Student: The target is an MmcQ-like protein from bacteria, perhaps one domain of it, and the binder is a nanobody.
Target sequence: MDFQQLRRYCLAKPGAIEDFPFGDDTHVIKVGGKMFALLTEKEQIPHISLKGEPEFSELLRAQYDAVKPGYHLNKRHWNTAEMDGSLPEEEVKGWIDLSYQLVVKGLKKAVRDELLM
Starting nanobody: QVQLQESGGGLVQAGGSLRLSCAASGGTRRVVSMAWFRQAPGKAREFAAGIMLYSDNTDYEDSVKGRFTISRDNAKNTMYLQMNSLKPEDTAVYYCAARKKVRLTISRRPSEYDYWGKGTQVTVSS

Here is the predicted structure of the unmutated complex.
């Protein structure tokens, strides 16, 4: 997936919005005011940071060289995937889905209920 | 090495119930999904039910949907298959299988599973 494909997939999630709290080069994708994806591009290679359960995040890092701890994020919950062509596209989409679901699960009930309408 | 031990098989009359257990030991933190396969006499081993260990996903072969429920114990390395409304055609050896490859979809293909139990016989009489 290229950068725009990743970006479009994230923004297609219900209630997803894009924000630039760290400057134009860093795309923060939020739901209910909480980040579920962070997108950057380095030398034309997209990087996506995603939230996950700590044990699952650890498994991803052990199995994929292109997956590293989220360097500037809570390392227990955040991984950064380098989209260097080695990662299966359908799996990355699934990782985005899991990040979104985990963040939505942590929202206040009223906020969560409005997204599900 | 992950070791899998099935239990709970036996003889039951049609319409009855059984609960299969699969206890996993050794290196189990590297296992991502588990499944039950079954093999009737003279047939290929076929998928019955599967579960992801790090999400809420389950999958069932069509002929067992609504009758079988796969689950796991949160504290453990144990997977269960609750089998209700059993039919003579459910007669088979049931195998527990575990997969290391990190995928978010449950595979129905035996070749995708790295570890296997020895199987437990389920016999459903008329």
């Amino acid at each position: 997936m290229d950068f725009q494909q990743l970006r479009r997939y994230c923004l297609a999630k219900p209630g997803a919005i894009e924000d630039f709290p760290f400057g134009d080069d860093t795309h923060v994708i939020k739901v209910g005011g909480k980040m579920f994806a962070l997108l950057t591009e380095k030398e034309q290679i997209p990087h996506i940071s995603l939230k996950g359960e700590p044990e699952f995040s650890e498994l991803l890092r052990a199995q994929y060289d292109a997956v590293k701890p989220g360097y500037h994020l809570n390392k227990r919950h955040w991984n950064t995937a380098e989209m260097d062509g080695s990662l299966p596209e359908e799996e990355v989409k699934g990782w985005i889905d899991l990040s979104y679901q985990l963040v939505v699960k942590g929202l206040k009930k009223a906020v969560r209920d409005e997204l599900l309408m | 090495q992950v070791q899998l031990q099935e239990s709970g098989g036996g003889l039951v009359q049609a319409g009855g119930s059984l609960r299969l257990s699969c206890a996993a030991s050794g290196g189990t933190r590297r296992v991502v999904s588990m499944a039950w396969f079954r093999q009737a006499p003279g047939k290929a081993r076929e998928f019955a039910a599967g579960i992801m260990l790090y999400s809420d996903n389950t999958d069932y072969e069509d002929s067992v949907k609504g009758r079988f429920t796969i689950s796991r114990d949160n504290a453990k390395n144990t997977m269960y298959l609750q089998m209700n409304s059993l039919k003579p055609e459910d007669t088979a050896v049931y195998y527990c299988a575990a997969r290391k490859k990190v995928r978010l979809t449950i595979s129905r293909r035996p070749s995708e599973y790295d570890y296997w139990g020895k199987g437990t016989q389920v016999t459903v009489s008329s």
Where on the target does the nanobody sit?

Tutor: On a mostly helical patch. One stretch offers Glu55, Phe56, Leu59, Leu60, Gln63 and Tyr64; another offers Glu91, Gly94, Trp95 and Leu98. So it is largely greasy, with two acidic residues. In the starting nanobody, Tyr54 in CDR2 rests on Phe56 and Leu59, while CDR3 supplies most other contacts, chiefly through Val102, Arg103 and Leu104. Nanobody numbers simply count along the chain. The structures are computed models, and the effects of edits come from calculations on the interface, not from experiment.

Student: The first trial is Ser55Ala, in CDR2. Ser55 only grazes the target's Leu98. Is the edit harmful or helpful?

Tutor: Helpful, by prediction, so it joins the running best. Ala55 still only grazes Leu98. Losing a polar hydroxyl beside a greasy leucine may be the reason.

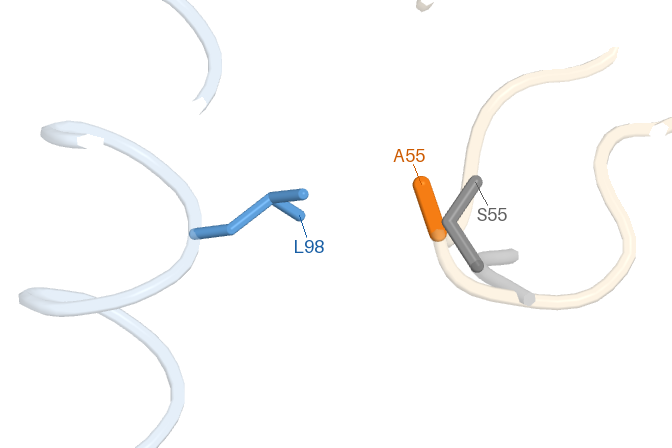
Close-up of Ser55Ala near the target's Leu98, with the old side chain in gray, the new one in orange and the target in blue. Here and below, any dashes link polar atoms that lie close in one sampled model; the text counts only contacts that most of the models share.

Student: Next is Arg109Asp, late in CDR3, where Arg109 has no steady contact with the target. Does the variant bind more tightly than the running best does?

Tutor: No, just about as tightly, according to the prediction, and the running best stays unchanged. Asp109 has no steady contact either, so even a reversed charge seems to matter little here.

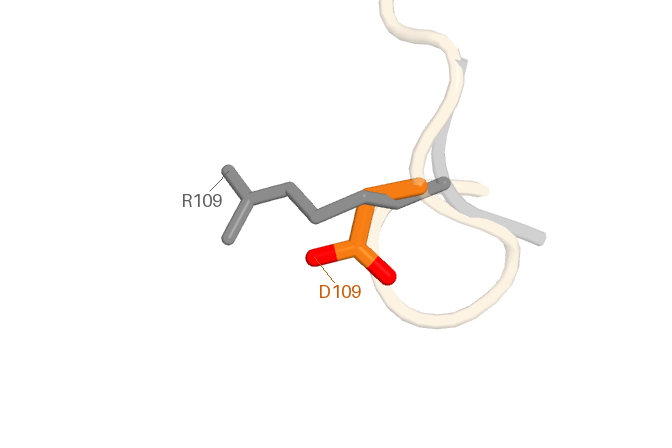
Close-up of Arg109Asp, with no target residue close enough to be drawn.

Student: Then Tyr54Asn, in CDR2. Tyr54 now lies against Glu55, Phe56 and Leu59 of the target. Is the variant worse at binding than the running best?

Tutor: Yes, far worse in the prediction, and it is dropped. The model no longer places the complex with confidence, so there are no new contacts to read. Asparagine is small and polar, and probably can't replace an aromatic ring against Phe56 and Leu59.

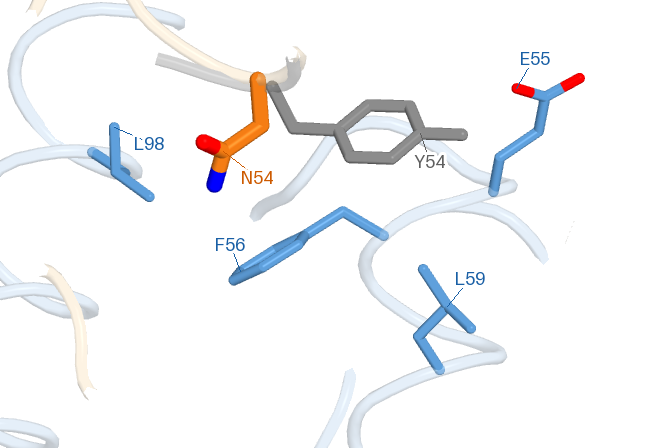
Close-up of Tyr54Asn laid onto the earlier design's pose, with the target's Glu55, Phe56, Leu59 and Leu98.

Student: Arg29Tyr is in CDR1. Arg29 forms a salt bridge with the target's Glu55 and lies against it. What does the edit do to binding?

Tutor: It is predicted to weaken it greatly, so Arg29 stays. No reliable pose comes back for Tyr29. The likely reason is charge: tyrosine has no positive charge to pair with Glu55.

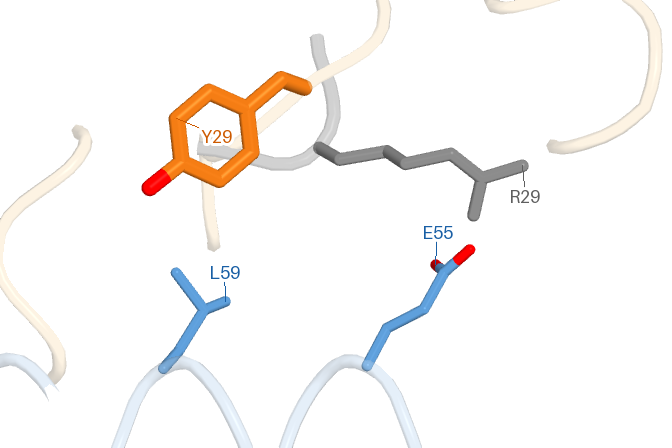
Close-up of Arg29Tyr laid onto the earlier design's pose, with the target's Glu55 and Leu59.

Student: Now Leu104Ala, in CDR3. Leu104 nestles against Phe56, Gly94, Trp95 and Leu98, and its backbone hydrogen-bonds to Glu91. Harmful or helpful?

Tutor: Harmful, the prediction says, and it isn't kept. The variant's placement is too uncertain to list contacts. Alanine is nonpolar but much smaller, so it probably leaves that greasy surface poorly covered.

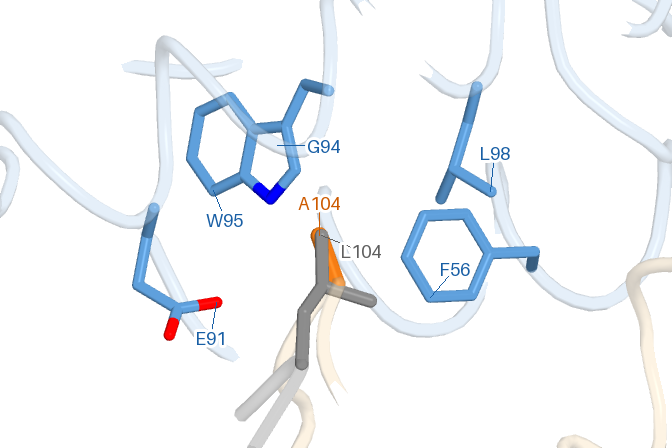
Close-up of Leu104Ala, with the target's Phe56, Glu91, Gly94, Trp95 and Leu98.

Student: The same leucine, with the same contacts, becomes histidine in Leu104His. Does this variant bind more tightly than the running best?

Tutor: No, far less tightly, as predicted, and the running best keeps Leu104. Again the modelled pose can't be trusted. Histidine has some bulk but is polar, which suggests this spot wants a side chain both sizeable and greasy.

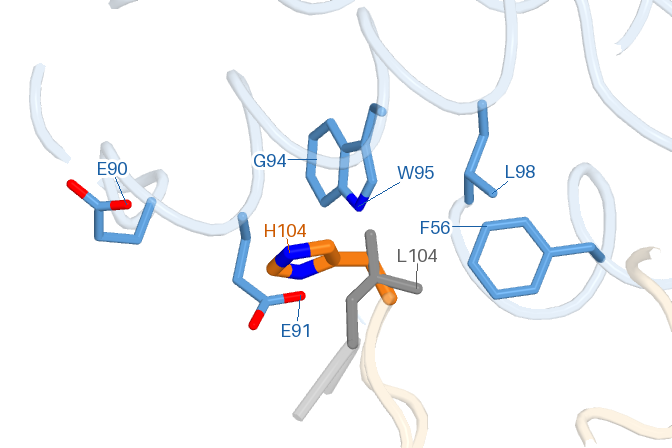
Close-up of Leu104His, with the target's Phe56, Glu90, Glu91, Gly94, Trp95 and Leu98.

Student: Val32Glu is in CDR1, where Val32 makes only slight contact with the target's Leu59. Is the variant worse than the running best?

Tutor: Yes, much worse by prediction, so it goes no further. The model settles on no clear pose. A charged glutamate is probably a poor neighbor for Leu59.

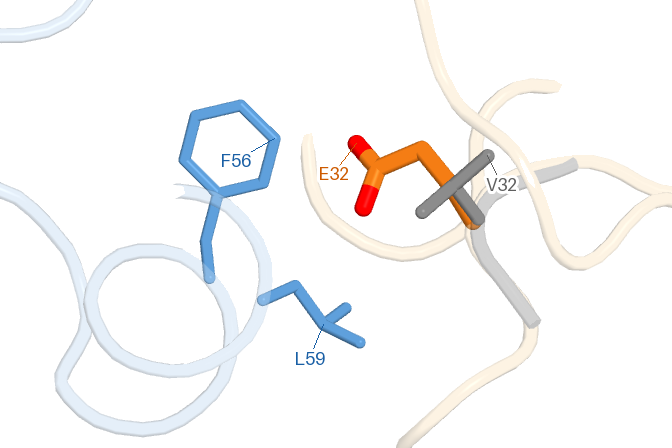
Close-up of Val32Glu laid onto the earlier design's pose, with the target's Phe56 and Leu59.

Student: Next, Lys101Gln, in CDR3. Lys101 just brushes the target's Gln63. What does the edit do to binding?

Tutor: It weakens it severely, in the prediction, and Lys101 remains. The variant has no dependable pose. The edit removes a positive charge, but one faint contact with Gln63 doesn't explain so large a loss.

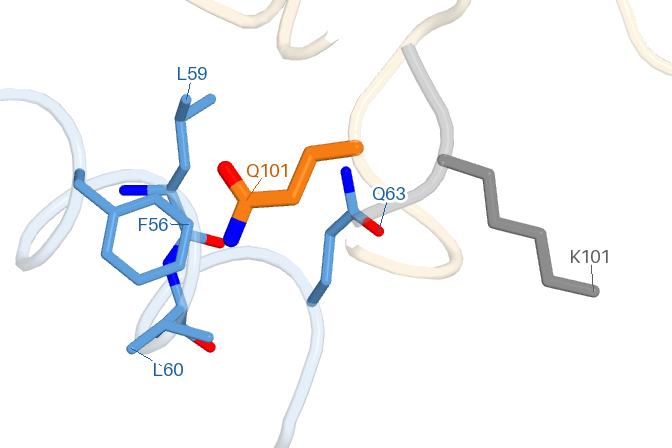
Close-up of Lys101Gln laid onto the earlier design's pose, with the target's Phe56, Leu59, Leu60 and Gln63.

Student: Thr105Arg is also in CDR3. Thr105 has no steady contact with the target. Harmful or helpful?

Tutor: Helpful, apparently: the variant is predicted to be better and becomes the running best. Arg105 lightly touches Glu91, and the attraction of opposite charges may contribute.

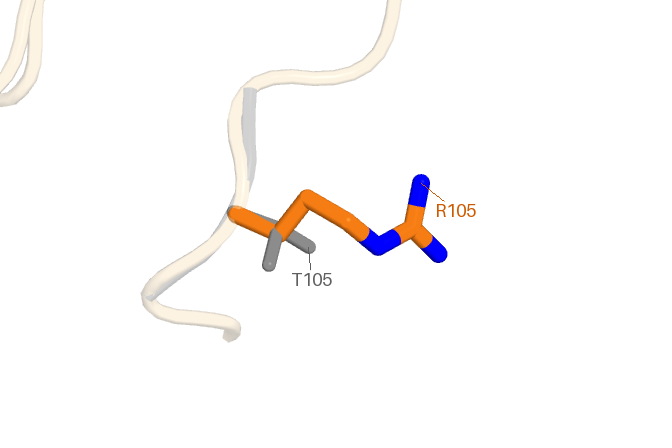
Close-up of Thr105Arg, with no target residue close enough to be drawn.

Student: On to Lys100Leu, in CDR3. Lys100 reaches the target through a backbone hydrogen bond to Gln63. Does the variant bind more tightly than the running best?

Tutor: Yes, more tightly, if the prediction holds, and it is carried forward. Leu100 keeps the backbone bond, while Arg29 regains its salt bridge with Glu55. That regained bridge may be part of the gain, since leucine's own side chain shows no target contact.

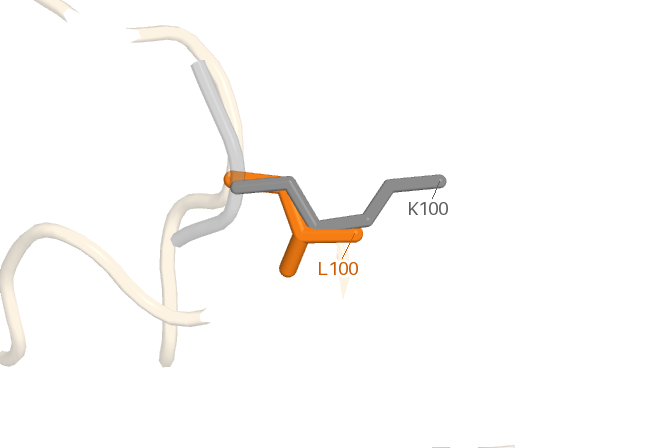
Close-up of Lys100Leu, with no target residue close enough to be drawn.

Student: Three edits come together here: Met34Leu/Thr58Ile/Arg109Asp, in CDR1, CDR2 and CDR3. None of the old residues has a steady target contact. Is the variant worse than the running best?

Tutor: No, it is predicted to be about equivalent, so the running best stands. The new residues make no steady contact either, which fits the flat result, though small opposing effects could be hidden in the combination.

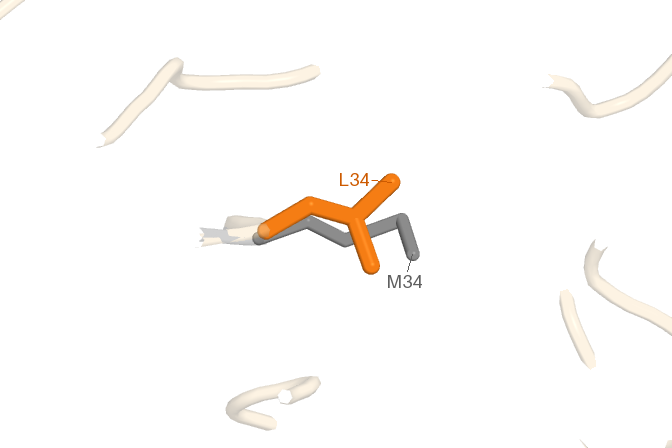
Close-up of Met34Leu, with no target residue close enough to be drawn.

Student: Arg109Asp now returns alone, on a running best that has since gained Arg105 and Leu100. Arg109 still lacks a steady contact. What does the edit do to binding?

Tutor: Nothing notable; predicted binding holds steady, and the edit isn't adopted. Asp109 also stays out of steady contact, in keeping with the earlier trial.

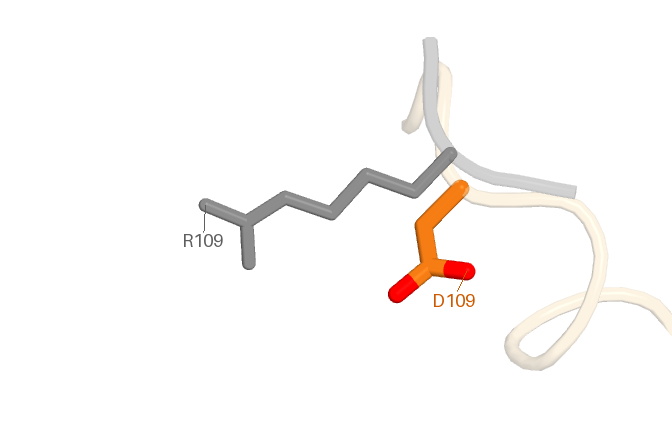
Close-up of Arg109Asp, with no target residue close enough to be drawn.

Student: Leu100Gln revisits CDR3. Leu100 offers its backbone hydrogen bond to Gln63. Harmful or helpful?

Tutor: Harmful, by prediction, and Leu100 stays. Gln100 keeps the backbone bond, but Arg29 loses its salt bridge with Glu55. With lysine and glutamine both ranking below leucine, a greasy residue seems preferable here, and that bridge comes and goes with it.

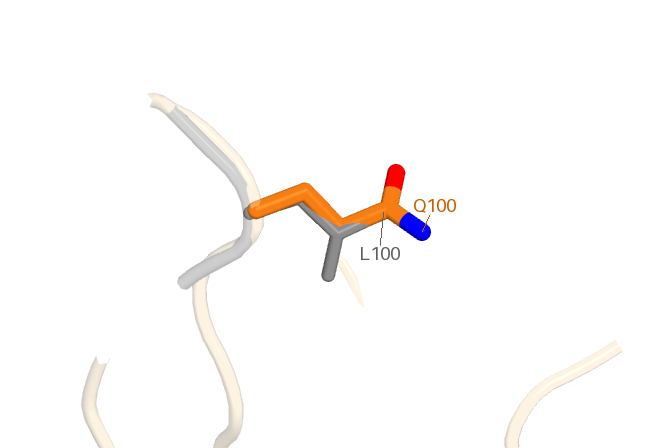
Close-up of Leu100Gln, with no target residue close enough to be drawn.

Student: Another triple: Val31Ile/Met52Val/Arg103Leu, in CDR1, CDR2 and CDR3. Val31 and Met52 have no steady contact, while Arg103 hydrogen-bonds to the target's Tyr64 and lies along Glu91. Does the variant bind more tightly than the running best?

Tutor: Yes, more tightly, in the prediction, and all three edits are carried forward. Leu103 still lies along Glu91 but gives up the bond to Tyr64. Arg105 gains a backbone hydrogen bond to Glu91. Against that, Tyr54 loses contact with Glu55, Val102 with Tyr64, and Leu100 its backbone bond to Gln63. The contacts don't settle why the sum is favorable, and no single edit can take the credit.

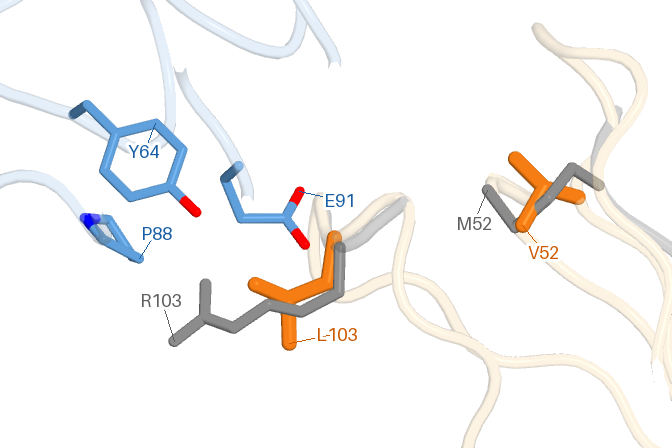
Close-up of Arg103Leu and Met52Val, with the target's Tyr64, Pro88 and Glu91.

Student: Val102Met is in mid-CDR3. Val102 sits against Phe56, Leu59, Leu60 and Gln63, with backbone hydrogen bonds to Gln63 and Tyr64. Is the variant worse than the running best?

Tutor: Yes, far worse, the prediction suggests, so Val102 stays. The model finds no convincing pose. Methionine is greasy too, so its greater length is the likelier problem: it may not fit where compact valine does.

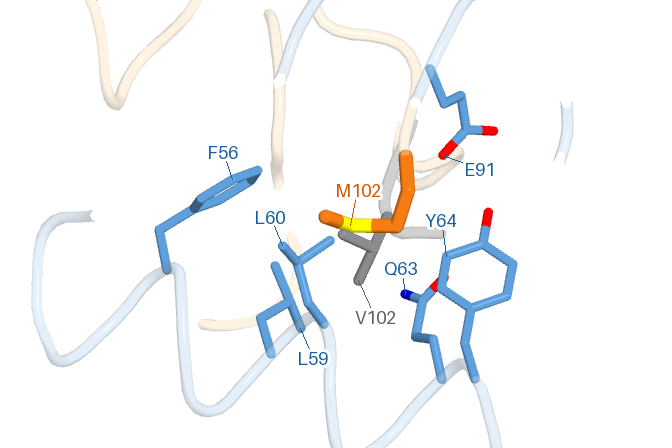
Close-up of Val102Met, with the target's Phe56, Leu59, Leu60, Gln63, Tyr64 and Glu91.

Student: Val32Ala returns to CDR1, where Val32 lightly touches Leu59. What does the edit do to binding?

Tutor: It is expected to weaken it, and the running best is unchanged. Ala32 keeps the light touch. Leu100 regains its backbone bond to Gln63 and Leu104 its contact with Trp95, but Arg29 loses the salt bridge with Glu55. That loss, along with alanine's smaller greasy surface, may outweigh the gains.

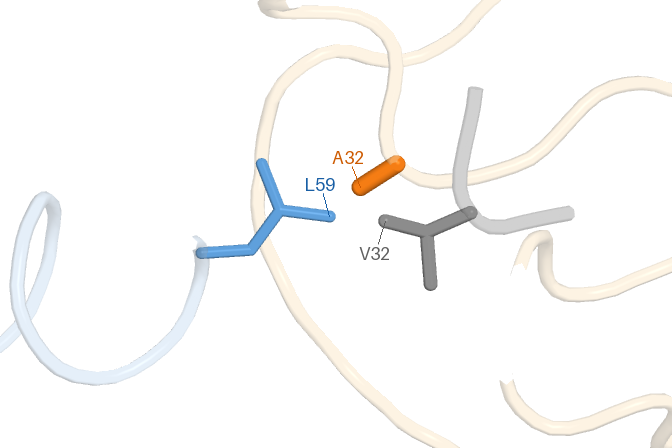
Close-up of Val32Ala, with the target's Leu59.

Student: And Tyr54Arg, in CDR2, where Tyr54 rests on Phe56 and Leu59. Harmful or helpful?

Tutor: Harmful, and by a large margin, in the prediction; Tyr54 is retained. Arg54 bonds to Glu55 through a salt bridge and still touches Phe56, but Leu59 is lost and Arg29 gives up its own bridge to Glu55. New contacts from Ala55 to Leu98 and Leu104 to Trp95 don't make up for it. As with asparagine, the missing aromatic ring is a likely cause.

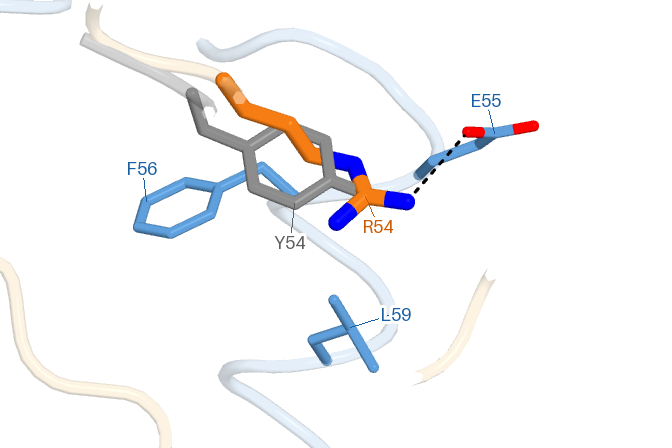
Close-up of Tyr54Arg, with the target's Glu55, Phe56 and Leu59.

Student: So which design is best overall?

Tutor: The one carrying Ser55Ala, Thr105Arg, Lys100Leu and Val31Ile/Met52Val/Arg103Leu. It is predicted to bind far better than the starting nanobody.
Best design: QVQLQESGGGLVQAGGSLRLSCAASGGTRRIVSMAWFRQAPGKAREFAAGIVLYADNTDYEDSVKGRFTISRDNAKNTMYLQMNSLKPEDTAVYYCAARLKVLLRISRRPSEYDYWGKGTQVTVSS

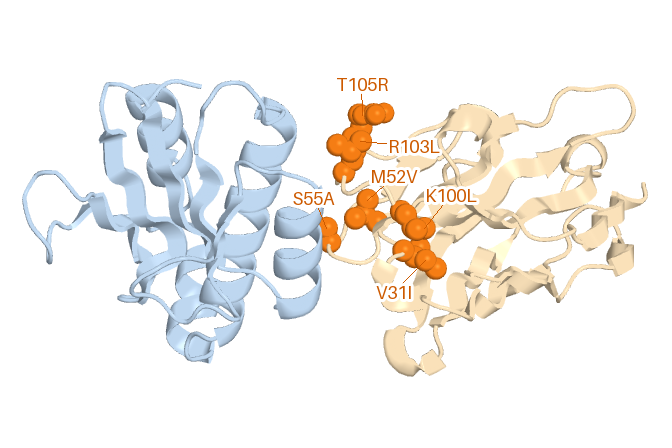
The whole final complex, with the target in pale blue, the nanobody in pale orange and the side chains that differ from the start as orange spheres.

Student: What does this target want from a binder, then?

Tutor: The predictions favor a greasy core with well-placed positive charge. Against Phe56 and Leu59, position 54 favors tyrosine's aromatic ring; neither small, polar asparagine nor charged arginine replaces it. Position 102 favors compact valine over longer methionine. Position 104 favors leucine, facing Phe56, Gly94 and Leu98; alanine is too small and histidine too polar. Position 32 favors valine: alanine costs something, glutamate far more.

For the acidic residues, keep Arg29 to pair with Glu55. Arg105, near Glu91, also helps. Keep Lys101 too, though its importance is poorly explained. Position 100 favors leucine over lysine or glutamine, and alanine at 55 improves on serine. Leucine at 103 looks acceptable beside Glu91, but it was tried only alongside two other edits, so its own effect is unknown. Position 109 seems indifferent to arginine or aspartate.

Above all, avoid putting polar or charged side chains against the greasy patch, and don't assume that a new salt bridge pays for a lost aromatic contact.